Side-chain replacements in an antibody against a Rhizobium DUF2218 protein

A histidine, flanked in its helix by an arginine and a phenylalanine, marks the site addressed here on a DUF2218 domain-containing protein from Rhizobium. The binder is an antibody Fv. All structures and binding effects described are calculated, with none measured.

Target sequence: MRHYVAEAFVAVTDAPCVAERICTWIRHFCGAIVTEGCDRILTFEDGRAIIRLTGDGLFFRVSARDLVTTYGIRALIEGSLLKLASSSAMSTKLFPAMVSHFVWSTTAWPTDTAG

Starting binder: VH: QVQLQQSGPGLVKPSGTLSLTCAVSGASISDQSSQSWVRQSPGRGLEWIGGINFFGNTYYSPSLKSRVTMSVDQPKNQFSLHLTSVTAADTAVYYCARIEGYDEYWGQGTLVTVSS VL: DIQLTQSPSSLSVSVGDRVTITCRASQAIGNYLAWYQQKPGKAPKLLLYAASTLQSGVPSRFSGSGSGTDFTLTISSLQPEDFATYYCQHDYRRQFFGGGTKVEIK

This is the structural model for those sequences.
Amino acid sequence: MRHYVAEAFVAVTDAPCVAERICTWIRHFCGAIVTEGCDRILTFEDGRAIIRLTGDGLFFRVSARDLVTTYGIRALIEGSLLKLASSSAMSTKLFPAMVSHFVWSTTAWPTDTAG
Amino acid sequence: QVQLQQSGPGLVKPSGTLSLTCAVSGASISDQSSQSWVRQSPGRGLEWIGGINFFGNTYYSPSLKSRVTMSVDQPKNQFSLHLTSVTAADTAVYYCARIEGYDEYWGQGTLVTVSS
Amino acid sequence: DIQLTQSPSSLSVSVGDRVTITCRASQAIGNYLAWYQQKPGKAPKLLLYAASTLQSGVPSRFSGSGSGTDFTLTISSLQPEDFATYYCQHDYRRQFFGGGTKVEIK
Repeated sequence: MRHYVAEAFVAVTDAPCVAERICTWIRHFCGAIVTEGCDRILTFEDGRAIIRLTGDGLFFRVSARDLVTTYGIRALIEGSLLKLASSSAMSTKLFPAMVSHFVWSTTAWPTDTAG
Repeated sequence: QVQLQQSGPGLVKPSGTLSLTCAVSGASISDQSSQSWVRQSPGRGLEWIGGINFFGNTYYSPSLKSRVTMSVDQPKNQFSLHLTSVTAADTAVYYCARIEGYDEYWGQGTLVTVSS
Repeated sequence: DIQLTQSPSSLSVSVGDRVTITCRASQAIGNYLAWYQQKPGKAPKLLLYAASTLQSGVPSRFSGSGSGTDFTLTISSLQPEDFATYYCQHDYRRQFFGGGTKVEIK
């Protein structure tokens, strides 16, 4: 398995609500969105994302076979969070701390050279 | 101001190919968005034709899948619809649309008539 | 394949009436359900998404409810500008529209 794995956490006060809004934002890019307990599993052509509800917010794990796809999936999640955070109606209720401190930690798996 | 401008012929002969283009201004089609085509006829109401996302993946209505192709021209910031082997049942107003998460933008609509 | 069945196909109503339109999906679709308003000669306009979330700029007299297979659009007090055709749509990777409900003057 040759994958890039990116992980992040965002503090939110209503994790189910925020997770549902993210899934709605991303709905047209996924082949499937499956709920398993606290997890929302988003399947892409060349990658995958997990959105996990926690007591303090949302944990994200993105995996893909290449960095470009990893960045694409990350960008979808980031875009939905920034849109929610910039909405005057809900931003302070959903994001008490900061979306601006949303940071990915990326782990690259070894790849075979030249193919 | 995001705007969608449609172009293409409004008359197509039976068994021919319907071809429409949608030009996007005010946003890049290579961004975090999905582009789609929808049509409307008196007998069937609104009918989604297909969509293409920023990863380049295409999804088509099952009833049209064998006859439809969508494509993107990134340099021109345009996306296109091709529907082959048309019949009178394909006479409709065709709309292009762009979806940015919760926001939607629609073209002006193009009446396409299939007539012998 | 998902089929959406709207009821009724048409309504004759007066200004001020409460209007209720239903949409039933052939299988469970979660809350991936949108409602559109369309006036003659115009493109459809998104009213609600995610079953119950009101689109920006849409009056609060519009509301939506439901999940799974059964969904409802409600107009609490119909205004003159609300005479139109309304469509539900399953709004996921593939999109499917209901047959429409025409709301017209009694």

Numbering runs sequentially along each chain, not by an antibody scheme. Residues marked heavy or light are the binder's; their contact partners are the target's.

At the start, target His28 is surrounded by heavy Ser34, Asn53 and Ile99 and light Asp91, Tyr92 and Gln95. Heavy Phe54 and Phe55 cover a hydrophobic patch around target Phe29 and Leu76. Each mutant is made from, and compared with, the best design so far, called the parent sequence.

1. True or false: heavy p.Gly101Ile with light p.Tyr92Gly changes predicted binding very little. Result: False; it deteriorates. In the parent, heavy Gly101 in CDR-H3 hydrogen-bonds through its backbone to target Arg27, while light Tyr92 in CDR-L3 bonds to His28 and Ile33 and rests against the latter. The mutant has no reliable placement, and the effects of adding bulk to one loop and removing it from another cannot be separated.

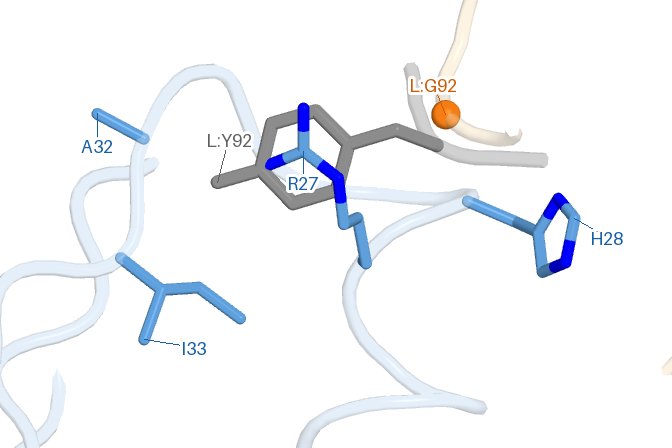
Light p.Tyr92Gly near target Arg27, His28 and Ile33, with the old side chain gray, the new one orange and target residues blue. These views use one predicted model apiece and draw its polar contacts as dashes; the text goes by what most predictions agree on, which may be fewer bonds.

2. Is predicted binding lower or higher after heavy p.Ile99Leu, p.Glu100Asp and p.Tyr102Glu? Result: Much lower. In the parent's CDR-H3, Ile99 lies against target His28, Glu100 grazes Trp25, and Tyr102 covers Arg21, Thr24 and Trp25 while bonding to the Arg21 backbone. The mutant's position is uncertain, so its contacts cannot show which replacement is responsible.

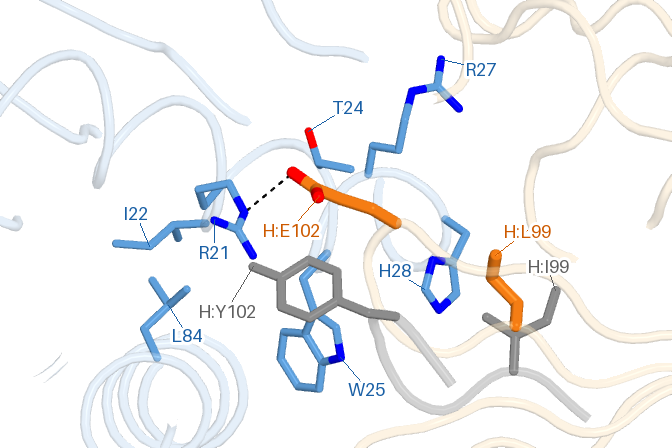
Heavy p.Tyr102Glu and p.Ile99Leu near target Arg21, Thr24, Trp25 and His28.

3. Should the light p.Tyr32Asp mutant be expected to bind worse than the parent sequence? Result: Yes, far worse. Light Tyr32 in CDR-L1 lies against target Arg27. Aspartate might seem a natural partner for arginine, but no dependable arrangement emerges. The broad ring probably gives the long arginine side chain a surface that a short carboxylate cannot supply.

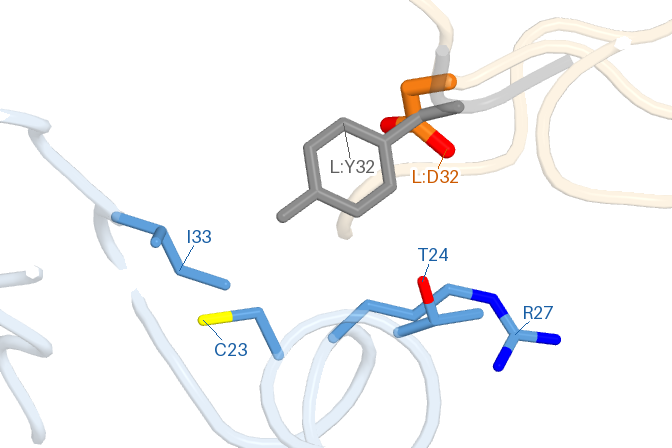
Light p.Tyr32Asp laid onto the parent's pose, near target Thr24, Arg27 and Ile33.

4. Predict the consequence of heavy p.Ile99Leu with light p.Tyr32Asp for target engagement. Result: Probably much weaker engagement. The original side chains meet neighboring target residues, His28 and Arg27 respectively, and the mutant finds no settled position. The aspartate alone already has this effect, so little is learned about leucine beyond its failure to compensate.

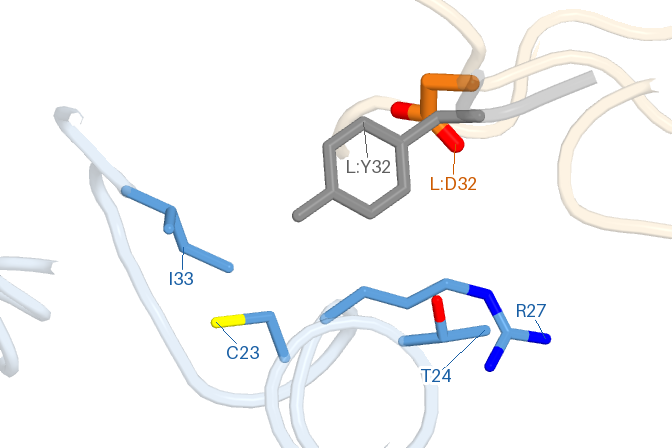
Light p.Tyr32Asp superimposed on the parent's pose, beside target Cys23, Thr24 and Arg27.

5. Is predicted binding gained or reduced with heavy p.Ser33Lys, heavy p.Tyr102Phe and light p.Asn31Thr? Result: Sharply reduced. Heavy Ser33 in CDR-H1 only brushes target Phe29, but heavy Tyr102 hydrogen-bonds to the Arg21 backbone and light Asn31 to Glu20. Phenylalanine lacks the hydroxyl and threonine has less reach than asparagine, so both bonds may suffer. With no trustworthy model of the mutant complex, this remains conjecture.

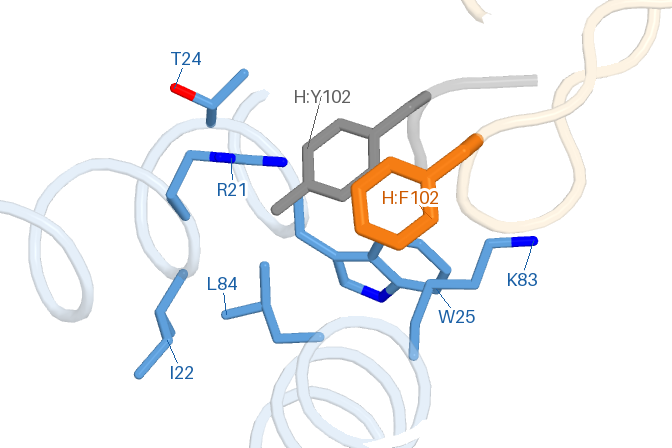
Heavy p.Tyr102Phe laid onto the parent's pose, near target Arg21, Thr24 and Trp25.

6. Would heavy p.Glu100Asp, light p.Thr53Ile and light p.Tyr92Gly make the binder better? Result: Probably, yes; predicted binding improves, and all three pass into the parent sequence. Light position 53 in CDR-L2, previously without a steady partner, now packs against target Arg21, plausibly along its hydrocarbon stem. Heavy Asp100 stays peripheral, skimming Trp25 and now Lys83. Light Gly92 gives up the tyrosine's bonds to His28 and Ile33, which are evidently dispensable here. Elsewhere, heavy Tyr102 reaches Leu84 and light Tyr49 reaches Thr24, while heavy Asn57 leaves Glu45. The credit belongs to the combination.

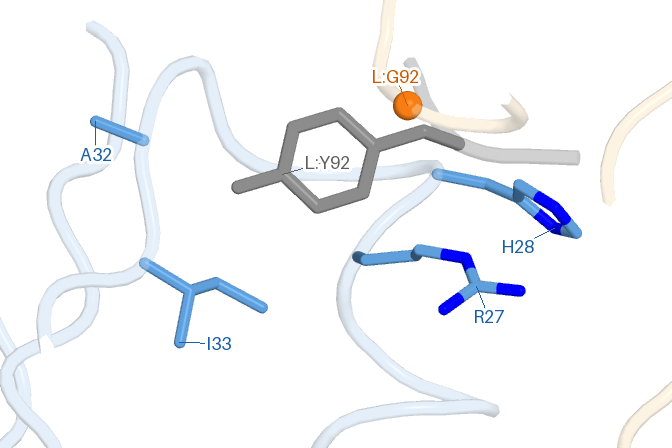
Light p.Tyr92Gly beside target Arg27, His28, Ala32 and Ile33.

7. True or false: heavy p.Gly101Ile alone changes predicted binding very little. Result: False; it deteriorates greatly. Heavy Gly101 now sits at the edge of target Trp25 and Lys83, and the isoleucine mutant cannot be placed with confidence. Next door, heavy Tyr102 already packs against both residues, so a branched side chain may have too little room in this version of the loop.

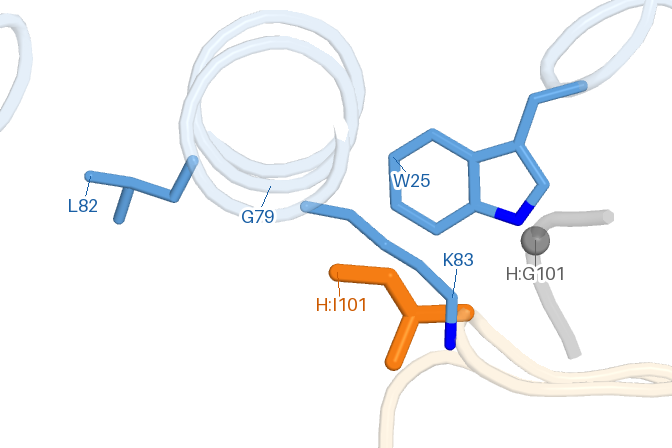
Heavy p.Gly101Ile laid onto the parent's pose, near target Trp25, Gly79 and Lys83.

8. Is predicted binding lower or higher after light p.Tyr32Asp and p.Asp91Ser? Result: Much lower. In this parent, light Tyr32 spans target Arg27 and Ile33, and light Asp91 hydrogen-bonds to Arg27 and His28. The mutant's contacts are unresolved. Losing the ring could account for the drop, leaving the serine's effect unknown.

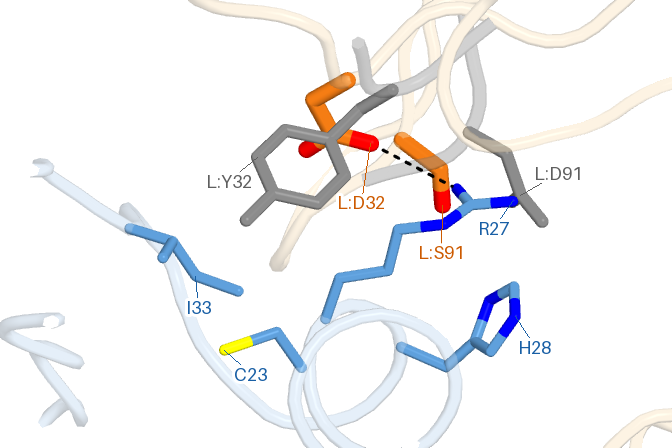
Light p.Tyr32Asp and p.Asp91Ser near target Arg27, His28 and Ile33.

9. Should the mutant with heavy p.Ile99Thr, light p.Tyr32Asp and light p.Ile53Arg be expected to bind worse than its parent? Result: Yes, far worse. The three original residues pack against target His28, Arg27 with Ile33, and Arg21, respectively. Each becomes more polar, and light Arg53 could put a positive charge beside another. No convincing complex forms, and the aspartate again obscures what its companions do.

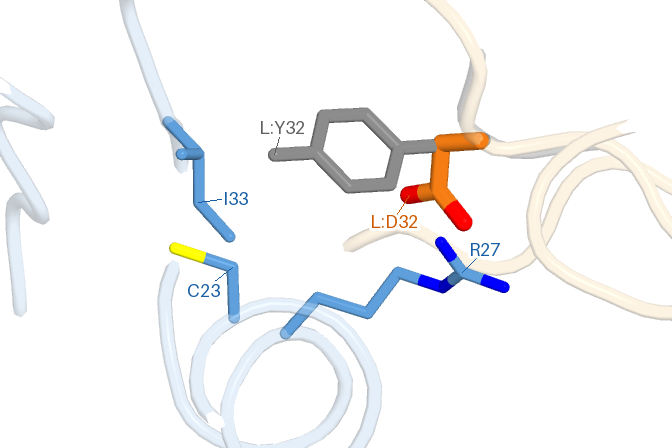
Light p.Tyr32Asp set onto the parent's pose, near target Cys23, Arg27 and Ile33.

10. Predict the consequence of heavy p.Gln32Pro, heavy p.Ile99Leu and light p.Tyr32Asp for target engagement. Result: Probably weaker engagement. The binder shifts on the target. Heavy position 32 leaves Trp25, Ala75 and Leu76 to graze Asp46 and Val68, and heavy position 99 trades His28 for Val68 and Tyr71. Light Asp32 does form a salt bridge, but with Arg74, away from the tyrosine's partners Arg27 and Ile33. Heavy Tyr59 also loses its bond to Glu45. The new ion pair apparently cannot repay the loss of the original fit.

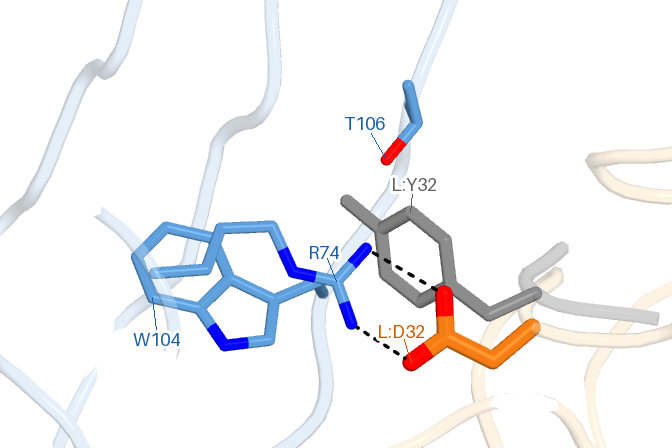
Light p.Tyr32Asp near target Arg74, Trp104 and Thr106, with the old binder laid onto the new pose.

11. Is predicted binding gained or reduced with heavy p.Asn53Ser, p.Phe55Ala and p.Tyr59Arg? Result: Greatly reduced. In the parent's CDR-H2, Asn53 lies against target Phe29, Tyr59 bonds to Glu45, and Phe55 nestles among Phe29, Phe44, Gly72, Ile73 and Leu76. The mutant has no clear binding position. Alanine would leave that hydrophobic patch largely unfilled, a likely cause, though it is not tested alone.

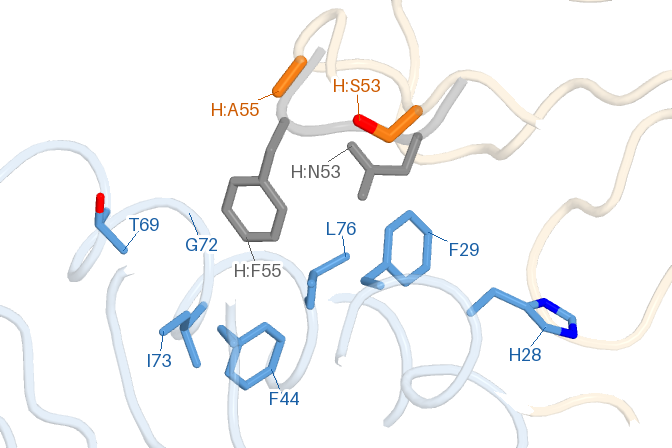
Heavy p.Phe55Ala and p.Asn53Ser laid onto the parent's pose, near target Phe29, Phe44, Ile73 and Leu76.

12. Would light p.Tyr32Asp alone make the present parent better? Result: Probably not; predicted binding looks far worse. The ring that covers target Arg27 and Ile33 is gone, and no reliable arrangement remains. The same result in two different parents suggests that this spot needs packing surface more than an opposite charge.

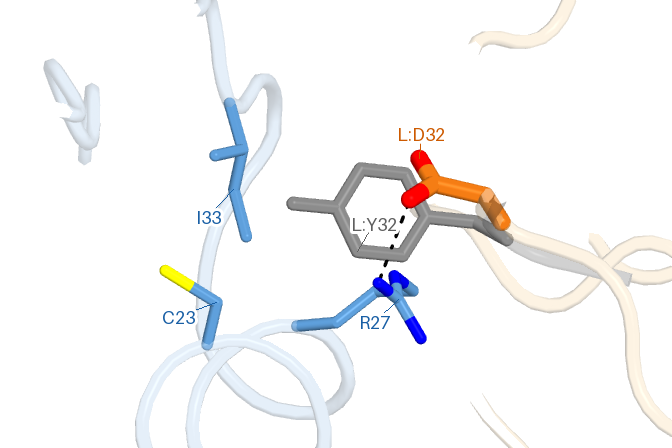
Light p.Tyr32Asp beside target Cys23, Arg27 and Ile33.

13. True or false: heavy p.Gln32Pro, p.Ser34Met and p.Tyr102Glu together change predicted binding very little. Result: False; it improves, and this mutant becomes the parent sequence. Heavy Glu102 exchanges the tyrosine's packing on target Arg21, Trp25, Lys83 and Leu84 for a salt bridge with Arg21. Heavy Met34 reaches His28, whereas serine only brushed Phe29, and heavy Pro32 touches Trp25, Ala75 and Leu76 more loosely than glutamine did. Glutamate plausibly suits this positively charged edge, but it also appears in the much weaker mutant 2, so context matters and no single replacement earns the credit.

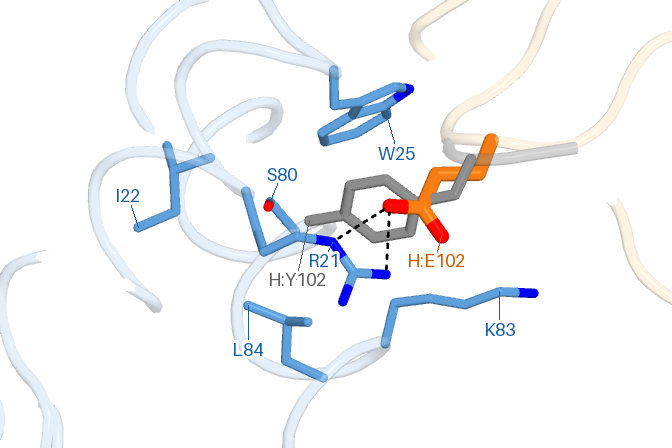
Heavy p.Tyr102Glu near target Arg21, Trp25, Lys83 and Leu84.

14. Is predicted binding lower or higher after heavy p.Gly101Ile in this parent? Result: Much higher, and the isoleucine is kept. Where glycine merely skimmed target Trp25, isoleucine packs against Trp25, Gly79 and Lys83, bridging two helices. Heavy Glu102 switches its salt bridge from Arg21 to Lys83, which heavy Asp103 releases. This very replacement is strongly unfavorable in mutant 7. Removing heavy Tyr102 has probably freed the space, although the two CDR-H1 replacements made with it could also contribute.

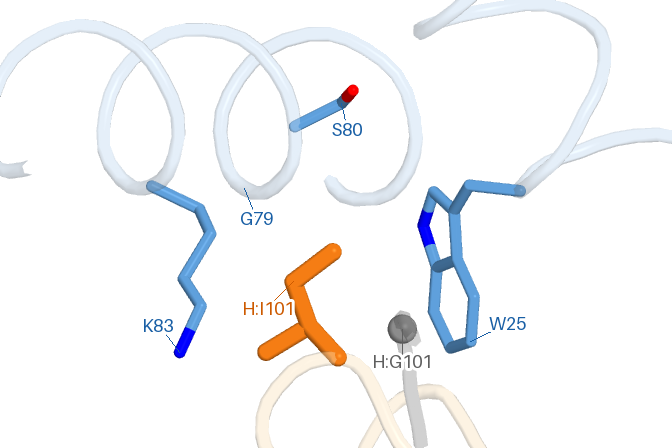
Heavy p.Gly101Ile among target Trp25, Gly79, Ser80 and Lys83.

15. Should the mutant with light p.Asn31Ser, p.Tyr49Asn and p.Ala50Leu be expected to bind worse than its parent? Result: No, about the same, and the parent stays. Light Ser31 loses the asparagine's hydrogen bonds to target Arg27, and framework position 49 loosens its hold on Thr24. Meanwhile light Leu50 packs against Glu20 and Arg21, beyond the alanine's reach, and light Tyr32 adds Cys23 and Thr24. Gains and losses seem to cancel.

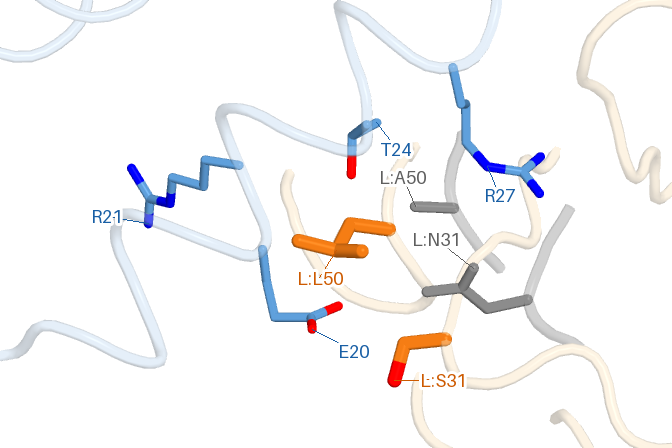
Light p.Ala50Leu and p.Asn31Ser near target Glu20, Arg21, Thr24 and Arg27.

16. Predict the consequence of heavy p.Ile101Asp for target engagement. Result: Probably weaker engagement. Aspartate still meets target Trp25 and Lys83 and adds hydrogen bonds to Ser80 and Lys83, but loses Gly79. Heavy Glu102 returns to Arg21, and heavy Asp103 regains Lys83. These polar contacts apparently count for less than a nonpolar fit beside the tryptophan, perhaps because tucking in a carboxylate strips it of water.

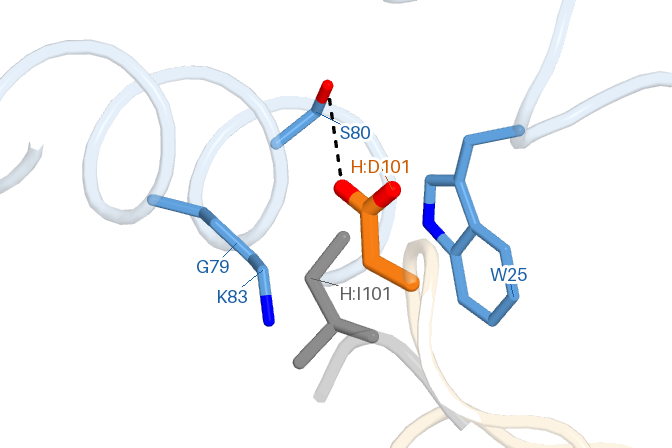
Heavy p.Ile101Asp among target Trp25, Gly79, Ser80 and Lys83.

17. Is predicted binding gained or reduced with heavy p.Pro32Leu, p.Met34Phe and p.Asn53Arg? Result: Reduced by a wide margin. All three original residues border target Phe29, Pro32 and Met34 loosely and Asn53 closely. Each replacement is bulkier, so crowding is plausible, but the mutant's placement is too uncertain to confirm it.

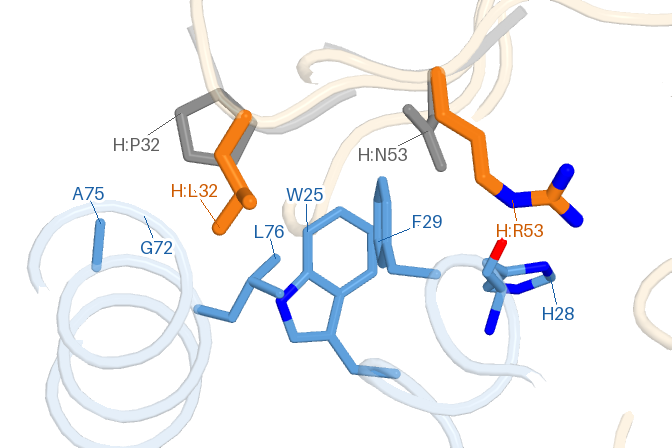
Heavy p.Pro32Leu and p.Asn53Arg laid onto the parent's pose, near target Trp25, His28, Phe29 and Leu76.

18. Would light p.Gly30Asp with p.Asp91Ser make the binder better? Result: Probably, yes; predicted binding rises, and both are retained. Light position 30 has no steady target partner before or after. Light Ser91 surrenders a salt bridge with Arg27 and only grazes Arg27 and His28. Nearby, light Asn31 moves its hydrogen bond from Arg27 to Glu20, and light Ile53 regains Arg21. The replaced residues' own contacts do not explain the gain.

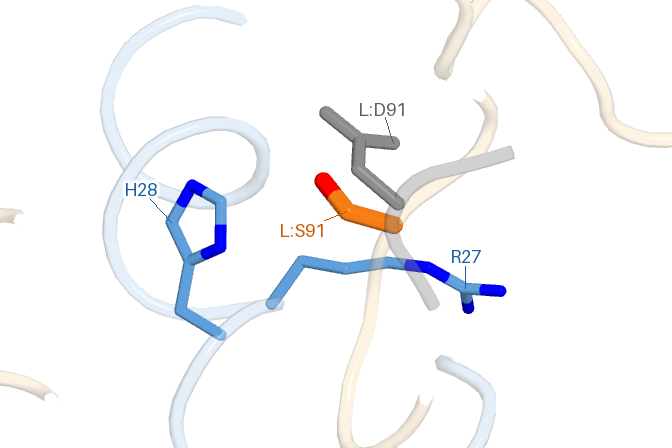
Light p.Asp91Ser beside target Arg27 and His28.

Mutant 18 is the best design overall, predicted to bind far better than the start, with a confidently modelled interface. It carries heavy Pro32, Met34, Asp100, Ile101 and Glu102, and light Asp30, Ile53, Ser91 and Gly92.

Final binder: VH: QVQLQQSGPGLVKPSGTLSLTCAVSGASISDPSMQSWVRQSPGRGLEWIGGINFFGNTYYSPSLKSRVTMSVDQPKNQFSLHLTSVTAADTAVYYCARIDIEDEYWGQGTLVTVSS VL: DIQLTQSPSSLSVSVGDRVTITCRASQAIDNYLAWYQQKPGKAPKLLLYAASILQSGVPSRFSGSGSGTDFTLTISSLQPEDFATYYCQHSGRRQFFGGGTKVEIK

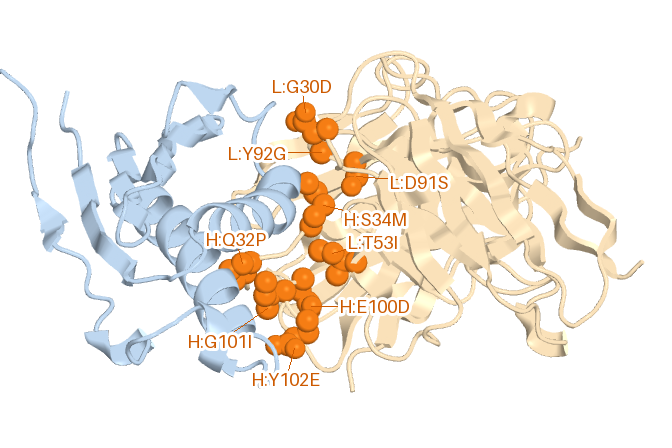
The whole final complex, with the target pale blue, the binder pale orange and side chains that differ from the start as orange spheres.

The predictions favor a nonpolar core for this target. Heavy Phe54 and Phe55 supply aromatic cover for the patch around target Phe29, Phe44, Ile73 and Leu76, and heavy Ile99 rests on His28. The best-isolated evidence supports an aromatic ring at light position 32, against Arg27 and Thr24, and a branched hydrophobic residue at heavy position 101, against Trp25, Gly79 and Lys83. The latter helps only in the background with glutamate at heavy position 102 and the revised CDR-H1.

Around that core, the favored design pairs heavy Glu102 with target Lys83, light Arg93 and heavy Tyr59 with Glu45, light Asn31 with Glu20, light His90 with Arg27, and light Ile53 with Arg21. Small residues suffice at light positions 91 and 92. The predictions argue against aspartate at light 32 or heavy 101, and against isoleucine at heavy 101 while Tyr102 remains. Less certainly, they discourage shrinking heavy Phe55 or adding several bulky side chains around target Phe29.